The binder covered a patch of methylglyoxal synthase from Plastoroseomonas hellenica where strands and helices meet, a surface that mixes hydrophobic side chains with charged ones. All structures and binding outcomes here were computed, so they are plausible estimates rather than measurements.

Target sequence: MQSPLRIGLVAHDAKKAELIAWAQRWEDWLARHSLVGTGTSADDIEQACPSLRVEHLRSGPDGGDMQLGARIVDGGIDALVFLLDPASAHAHEADFRALIRVALIAGIPVALSEASAEHLAIGMSLPAPAVAEPEFREIYSSSNGDHWRLGIARGRMFVRHQPNAASGGTATDTDLEQFLSSGAGPEHHALRRMIEQRKRGTESP

Starting minibinder, 81 residues: MSRRSRGRESMTYAEFLREVREELAAPPSAADFTPEELANSERMRRLLSIIFGGDGIDLSGASPEKLVRANRALADWLMSD

Structure prediction before any mutation:
Amino acid sequence: MQSPLRIGLVAHDAKKAELIAWAQRWEDWLARHSLVGTGTSADDIEQACPSLRVEHLRSGPDGGDMQLGARIVDGGIDALVFLLDPASAHAHEADFRALIRVALIAGIPVALSEASAEHLAIGMSLPAPAVAEPEFREIYSSSNGDHWRLGIARGRMFVRHQPNAASGGTATDTDLEQFLSSGAGPEHHALRRMIEQRKRGTESP
Amino acid sequence: MSRRSRGRESMTYAEFLREVREELAAPPSAADFTPEELANSERMRRLLSIIFGGDGIDLSGASPEKLVRANRALADWLMSD
């Protein structure tokens, strides 16, 4: 189950029809998230998409781009859809340049065109990436409270050593082949025993 | 209709060995592998050799693609219930 996202929605006047069409296509997905929009774009989306509610910021000329930028700086926006009109002189105003800049600095997905917004929605509607969280299985815990766990992520297998909390030490990862090739400590013996026991699990009593 | 017992996907060692043997014997097939996976295939060969020990699996001629598939089966086996 995915946590709700916070999505910024902005379009220059010449691009508002494209933003509305995009929001209609993605209405069911967008309805699961918190939406923030500037000016009349928020109103237009709500009118076209009955299930959506969009938090209204000021219009771009009245500081709406700066309001949205401030939220991005504070970590309050997870993605930005800003359908930019590059053909207009007003499309180059310092406010929206600053908005795009802070979004890039924050490292959030940014779509400046309808085609990019389509890909953004496709990608963000998928479950959290498989690479985000390794799977773990306990190998060994020492009397000191250290833990060694077998982990797998993106087809790579490794052993994570988690020092006890009181030590202040940092977790380290060792490739599984490297770990099995060296070392004769209790954690190495425990892993080898686990492997041997799993091999024997196919035997009848 | 009889009810099959199924929890999280489980894999016995015998099933794992059979899967690896079938992969090694199969003709080449189209595969969806990352360059990073293929570049790590020799590490995978060494790991598989350590796991199998003397269980009669010859990895010496295995292609990088086959080693990646065998490594995926190994991961499934190690993490199965």
């Amino acid at each position: 189950m995915q946590s709700p996202l916070r999505i910024g929605l902005v379009a220059h006047d010449a691009k508002k029809a494209e933003l509305i069409a995009w929001a209609q296509r993605w209405e069911d997905w967008l309805a699961r998230h918190s939406l923030v929009g500037t000016g009349t774009s928020a109103d237009d989306i709500e009118q076209a998409c009955p299930s959506l509610r969009v938090e209204h910021l000021r219009s771009g000329p009245d500081g709406g781009d700066m309001q949205l930028g401030a939220r991005i700086v504070d970590g309050g926006i997870d993605a930005l859809v800003f359908l930019l009109d590059p053909a207009s002189a007003h499309a180059h105003e310092a406010d929206f340049r600053a908005l795009i800049r802070v979004a890039l600095i924050a490292g959030i997905p940014v779509a400046l065109s309808e085609a990019s917004a389509e890909h953004l929605a496709i990608g963000m509607s998928l479950p959290a990436p498989a690479v985000a969280e390794p799977e773990f299985r306990e190998i060994y815990s020492s009397s000191n409270g250290d833990h060694w766990r077998l982990g797998i992520a993106r087809g790579r297998m490794f052993v994570r050593h988690q020092p006890n909390a009181a030590s202040g030490g940092t977790a380290t990862d060792t490739d599984l082949e490297q770990f099995l090739s060296s070392g004769a400590g209790p954690e190495h013996h425990a892993l080898r025993r686990m492997i041997e026991q799993r091999k024997r699990g196919t035997e009848s009593p | 209709m009889s009810r099959r017992s199924r929890g999280r996907e489980s894999m016995t060692y015998a099933e794992f060995l059979r899967e690896v043997r079938e992969e090694l014997a199969a003709p080449p097939s189209a595969a969806d592998f990352t360059p990073e996976e293929l570049a790590n295939s020799e590490r995978m060969r060494r790991l598989l050799s350590i796991i199998f020990g003397g269980d009669g699996i010859d990895l010496s001629g295995a292609s990088p693609e086959k080693l990646v598939r065998a490594n995926r089966a190994l991961a499934d086996w190690l993490m199965s219930d």

Each candidate was made from the baseline, the best design up to that point, and compared with it. Edited positions always belong to the binder.

Candidate 1 combined Y13→W, W77→A and M79→W. Y13 had rested on target K199, W77 on target R198 and K199, and M79 among target E135, F136, R137, L150 and I152. Against the target, these edits made for a far worse predicted binder. No reliable pose emerged. Removing one large side chain while enlarging a closely surrounded one probably spoiled the fit of helix 3.

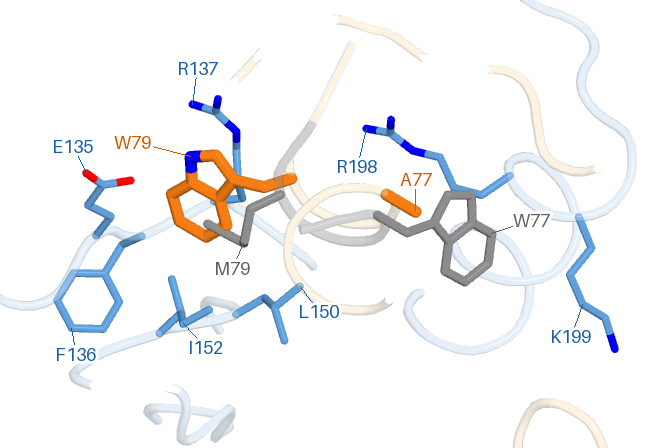
M79→W and W77→A near target F136, R137, I152, R198 and K199, with old side chains gray, new ones orange and target residues blue. The close-ups each come from a single predicted structure, whose polar contacts are dashed; only those that persist from model to model count as bonds in the text.

Candidate 2 carried D55→L, A75→I and L78→S. Loop residue D55 had paired with target K199. On helix 3, A75 had touched target I152 and M157, and L78 target L150 and R137. The variant's affinity was estimated to be far below the baseline's. Its placement was uncertain, but crowding at 75 and lost hydrophobic bulk at 78 were plausible causes.

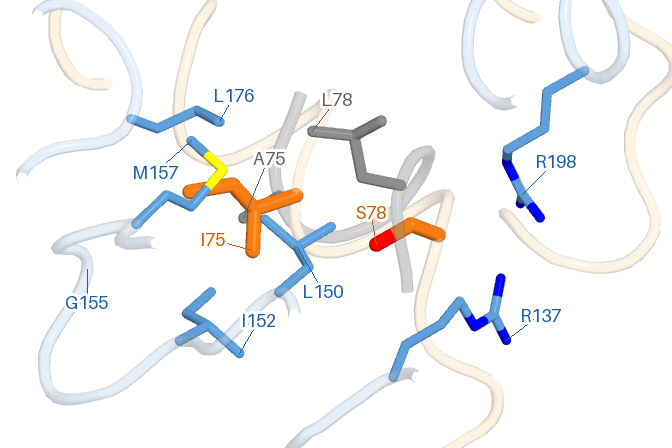
L78→S and A75→I laid onto the earlier pose, near target R137, L150, I152 and M157.

Candidate 3 changed helix 2 with R43→E, I51→Q and F52→W. R43 had formed a salt bridge with target D175, I51 had met target I195 and K199, and F52 had grazed that lysine. The predicted verdict was an impaired binder. E43 put a negative charge beside target D175, while Q51 took over from binder I50 against target L180. Repulsion and a polar group on a hydrophobic patch may both have contributed.

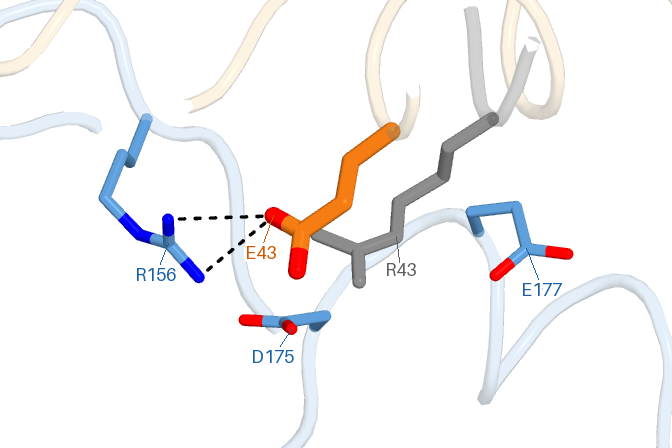
R43→E beside target R156, D175 and E177.

Candidate 4 introduced Y13→H, I50→F and M79→S, replacing side chains that had lain against target K199, target L180 and the strands around target F136, respectively. It was predicted to bind far less avidly than the baseline. No dependable pose was found, though serine seemed too small and polar to fill the methionine's place.

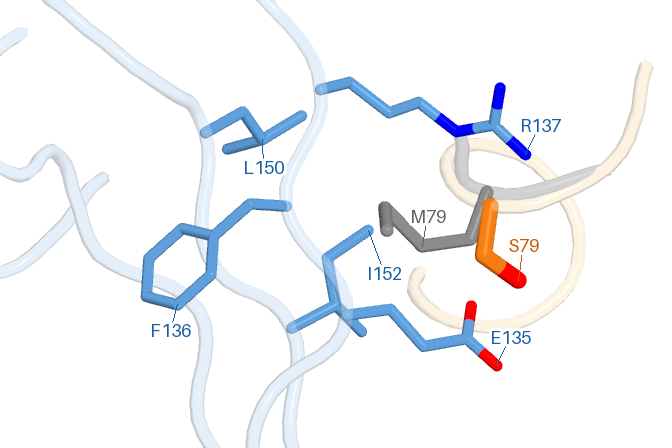
M79→S among target E135, F136, R137, L150 and I152.

Candidate 5 had A14→L, I50→T and N71→D, one edit in each helix. A14 had touched target T202, I50 had covered target L180, and N71 had hydrogen-bonded to the backbone of target G155. This variant was modelled as a weaker binder than the baseline. L14 met target E203, T50 stayed on L180, D71 lost the hydrogen bond, and binder A75 left target I152. A less hydrophobic residue at 50 or the new charge at 71 could have been responsible.

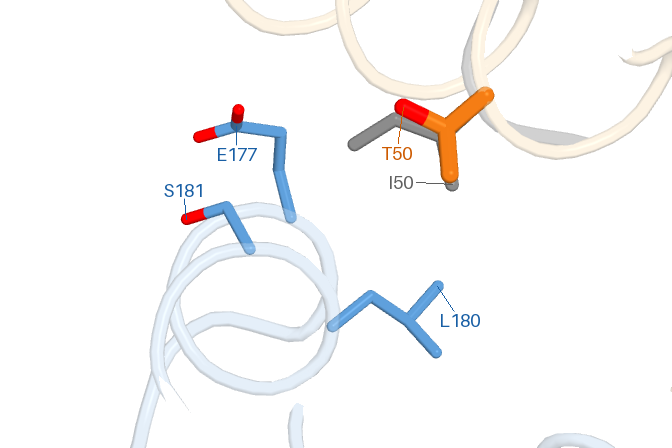
I50→T beside target E177, L180 and S181.

Candidate 6 combined R8→Q, I51→L and W77→Q. R8 had paired with target E135, while I51 and W77 had engaged the target helix bearing I195, R198 and K199. The edits made for a much worse binder in the prediction. No pose could be trusted, but as in candidate 1, losing the broad tryptophan ring was a reasonable suspect.

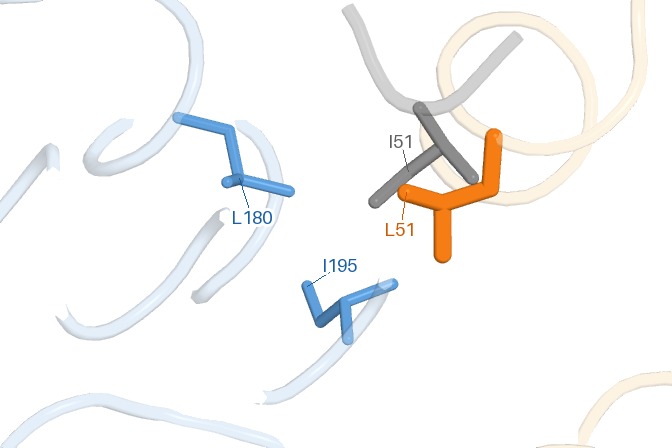
I51→L near target L180 and I195.

Candidate 7 carried Y13→L, L74→W and A75→L. Y13 had leaned on target K199, L74 on target M157, and A75 on target I152 and M157. Estimated affinity fell far below the baseline's. The binder shifted, with W74 now against target L176. L13 and L75 kept their partners, but binder I50 left target L180, and binder N71 and M79 lost their hydrogen bonds. Added bulk on helix 3 probably levered the interface out of position.

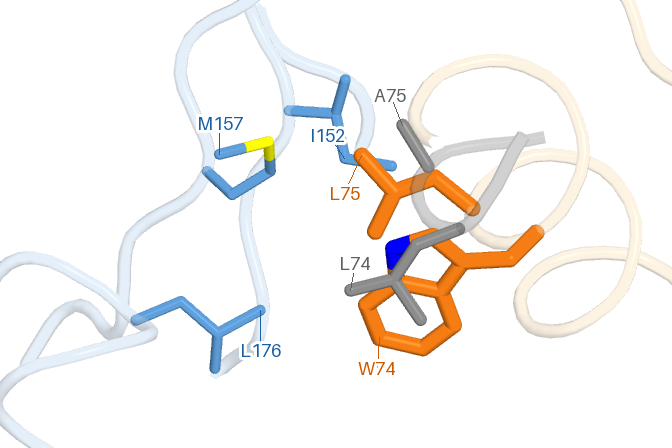
A75→L and L74→W near target I152, M157 and L176.

Candidate 8 introduced F33→V, M44→N and N71→S. Neither F33, in a loop, nor M44, on helix 2, had held a steady target contact, whereas N71 had bonded to target G155. The computed verdict was an improved binder, and all three edits entered the baseline. S71 only brushed target G155 and M157, and V33 and N44 found no regular partner, but binder L47 gained contact with M157. Helix 2 may have settled more snugly, though no single edit could be credited.

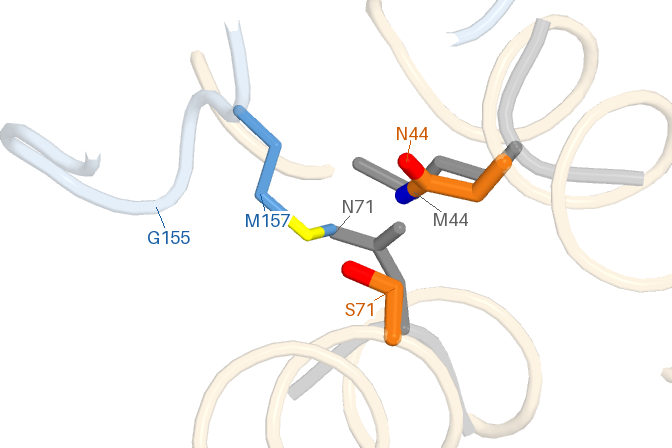
N71→S and M44→N near target G155 and M157.

Candidate 9 had T12→E, I50→M and D55→Y, at positions that had contacted target T202, L180 and K199, respectively. It was expected to bind about as well as the baseline and was not kept. M50 spanned target E177, L180 and S181, while E12 and Y55 made little or no contact and binder A75 left target M157. Methionine appeared to be a workable hydrophobic substitute for isoleucine.

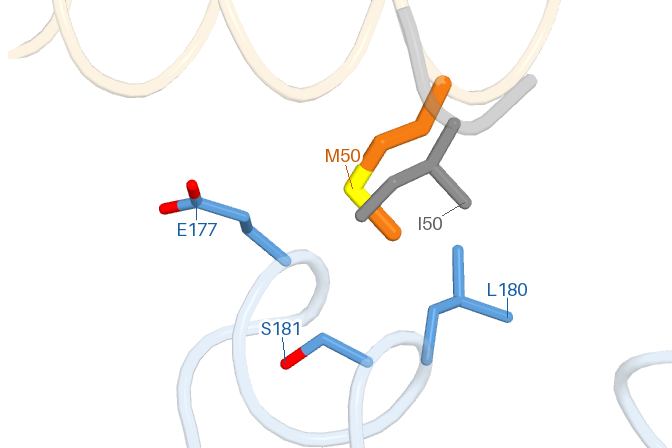
I50→M beside target E177, L180 and S181.

Candidate 10 combined Y13→Q, I51→F and D81→T. Y13 had lain against target K199 and T202, I51 had met target I195 and K199, and terminal D81 had paired with target R137. The variant was predicted to be a far weaker binder than the baseline. F51 spread over target L180 and I195, apparently pushing binder I50 off L180. The backbone hydrogen bond at 51 and the salt bridges at 55 and 81 also disappeared, so crowding and lost polar contacts may have acted together.

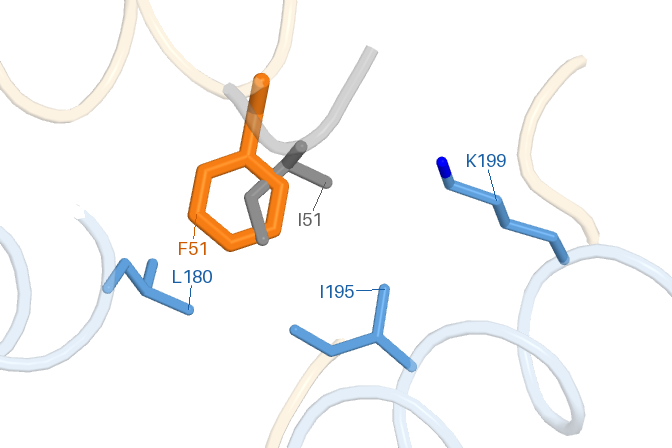
I51→F near target L180, I195 and K199.

Candidate 11 carried M11→F, S41→A and D55→E. Only D55 had engaged the target consistently, through its salt bridge to K199. These edits made for a better predicted binder and were all carried forward. None of the new side chains touched the target steadily, but binder N40 now rested on target G155, and binder N44 hydrogen-bonded to that glycine's backbone. Alanine favors helices and may have steadied this part of helix 2, although the edits were not tested separately.

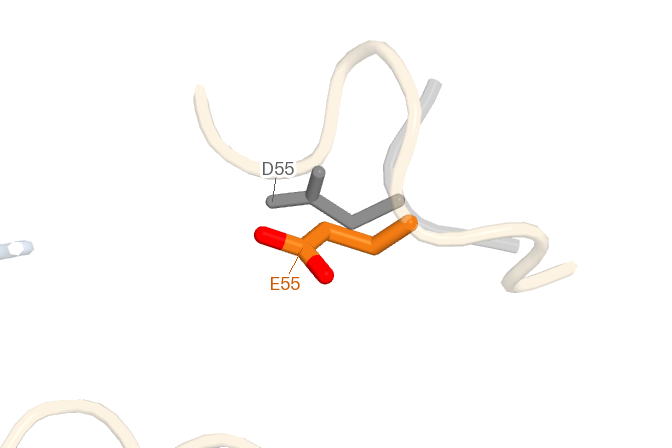
D55→E with the old binder laid onto the new pose and no target residue close enough to draw.

Candidate 12 introduced R6→K, E36→D and I50→K. R6 had lacked a regular partner, E36 had skimmed target A153 and R154, and I50 had covered target L180. Affinity was estimated to be close to that of the baseline, which stayed in place. D36 formed a salt bridge with R154. K50 paired with target E177 and hydrogen-bonded to target S181, while binder R46 lost its own bridge to E177. The gains and losses seemed to cancel.

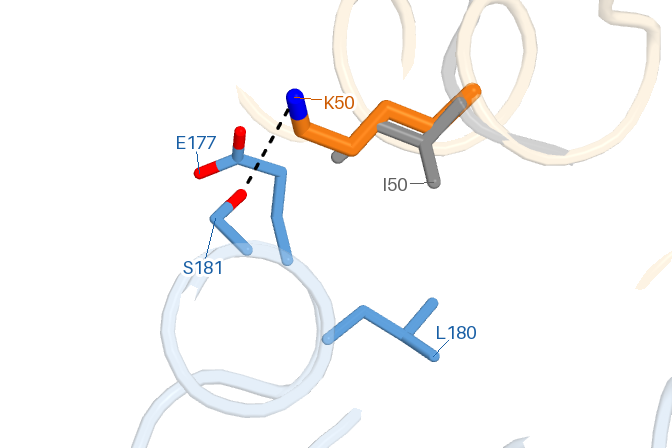
I50→K beside target E177, L180 and S181.

Candidate 13 had S2→L, E37→S and I50→S. S2 had made no lasting contact, E37 had grazed target R154 and G155, and I50 had sat on target L180. The predicted verdict was a severely impaired binder. None of the new residues held the target, and binder N40 and N44 lost their contacts with G155. Serine at 50 was probably too short to supply either hydrophobic cover or the polar contacts that lysine had reached.

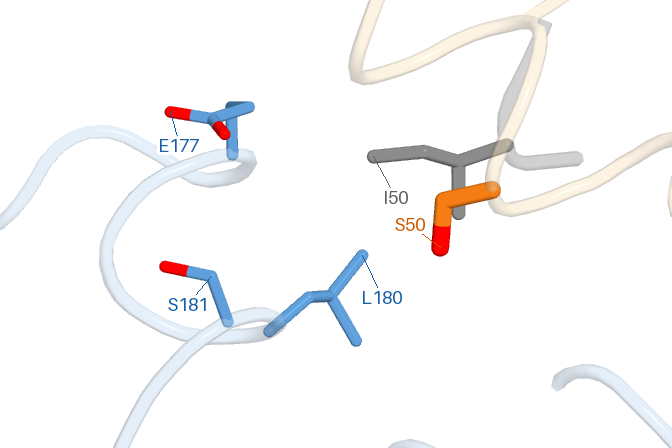
I50→S with target E177, L180 and S181.

Candidate 14 combined S71→M, M79→E and D81→N. S71 had brushed target M157, M79 had nestled among target E135, F136, R137 and I152, and D81 had paired with R137. The variant was expected to bind much less avidly than the baseline. It took a different pose, with M71 and E79 disengaged and N81 faintly touching target R58 and Q67. A carboxylate was likely ill suited to the methionine's partly hydrophobic site beside E135.

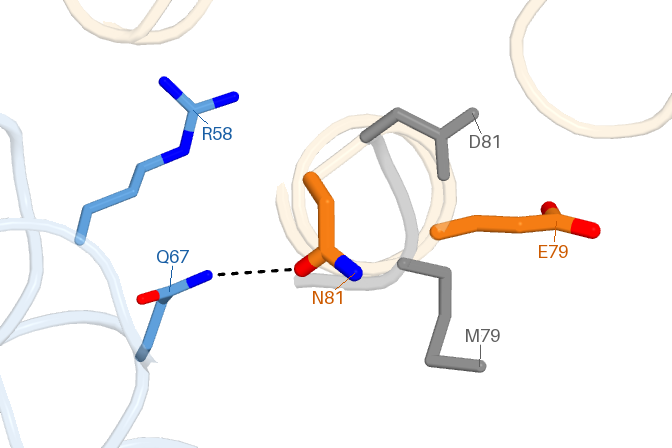
M79→E and D81→N with the old binder laid onto the new pose, near target R58 and Q67.

Candidate 15 carried S5→R, S29→D and R43→G. The two loop serines had lacked steady contacts, while R43 had paired with target D175. Its modelled binding was essentially no different from the baseline's, and it was not kept. None of the new residues engaged the target, which suggested that the D175 salt bridge was dispensable.

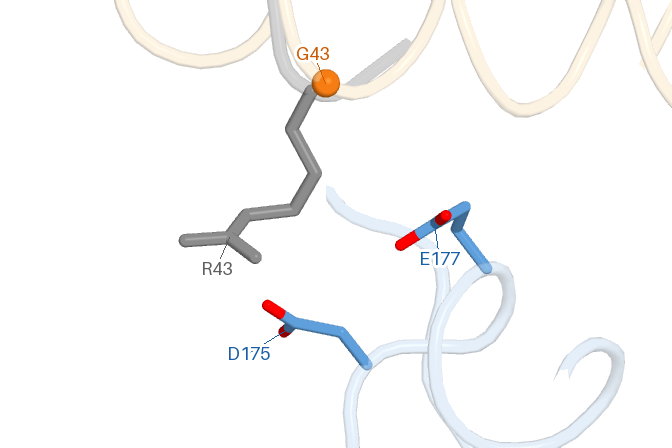
R43→G with target D175 and E177.

Candidate 16 introduced S2→I, T34→S and R43→K. S2 had been without a partner, loop residue T34 had skimmed target P127 and R154, and R43 had bridged to target D175. The edits left predicted binding about unchanged, and the baseline stood. K43 preserved the positive charge and the bridge, while S34 added a hydrogen bond to R154 without evident benefit.

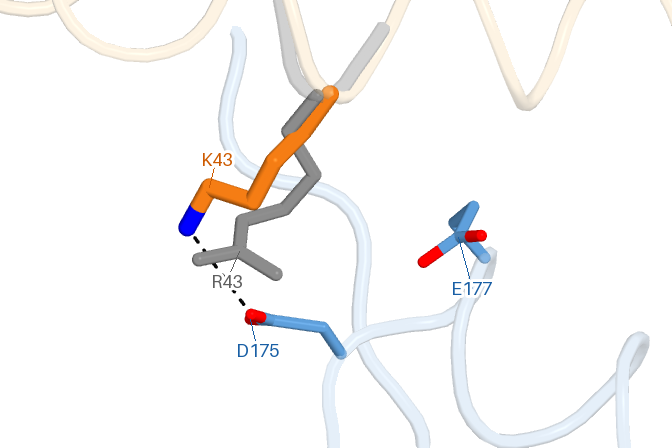
R43→K with target D175 and E177.

The best design overall was candidate 11, which held F33→V, M44→N and N71→S together with M11→F, S41→A and D55→E. Its interface was modelled with confidence, and it was predicted to bind far better than the starting design.

Final sequence: MSRRSRGRESFTYAEFLREVREELAAPPSAADVTPEELANAERNRRLLSIIFGGEGIDLSGASPEKLVRASRALADWLMSD

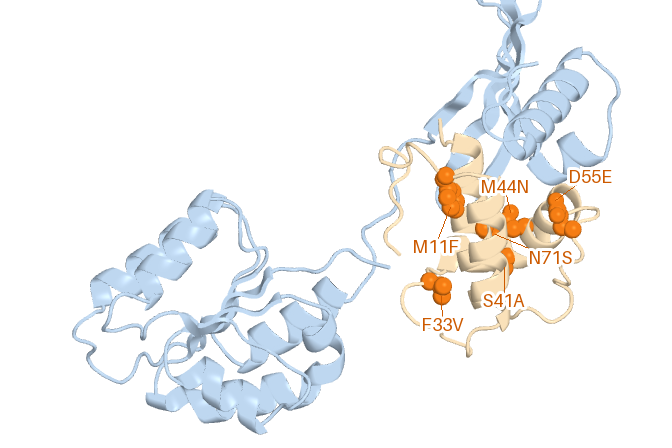
The final complex, with the target pale blue, the binder pale orange and side chains that differ from the start as orange spheres.

The predictions favored keeping the hydrophobic center of the interface intact and editing around it, though every candidate changed several residues, so preferences at single positions remain inferences. On helix 3, that meant L74 and a small A75 over target M157, L78 against target L150 and I152, a flexible nonpolar M79 beside target F136, and aromatic W77 along target R198 and K199. Backbone hydrogen bonds from binder residues 77 to 80, with the D81 salt bridge, tied this end to target R137 and R198. Helix 1 contributed Y13 against target K199.

On helix 2, the predictions favored aliphatic L47 against target M157 and L176, I51 against target I195, and polar N40 and N44 beside target G155. Position 50 appeared to need reach, whether from isoleucine, methionine or lysine. Salt bridges from positions 43 and 55 seemed optional. The changes to avoid, each seen in weaker predicted binders, were added bulk at 74 or 75, replacement of I51, W77, L78 or M79, a short polar residue at 50, and a negative charge facing target D175.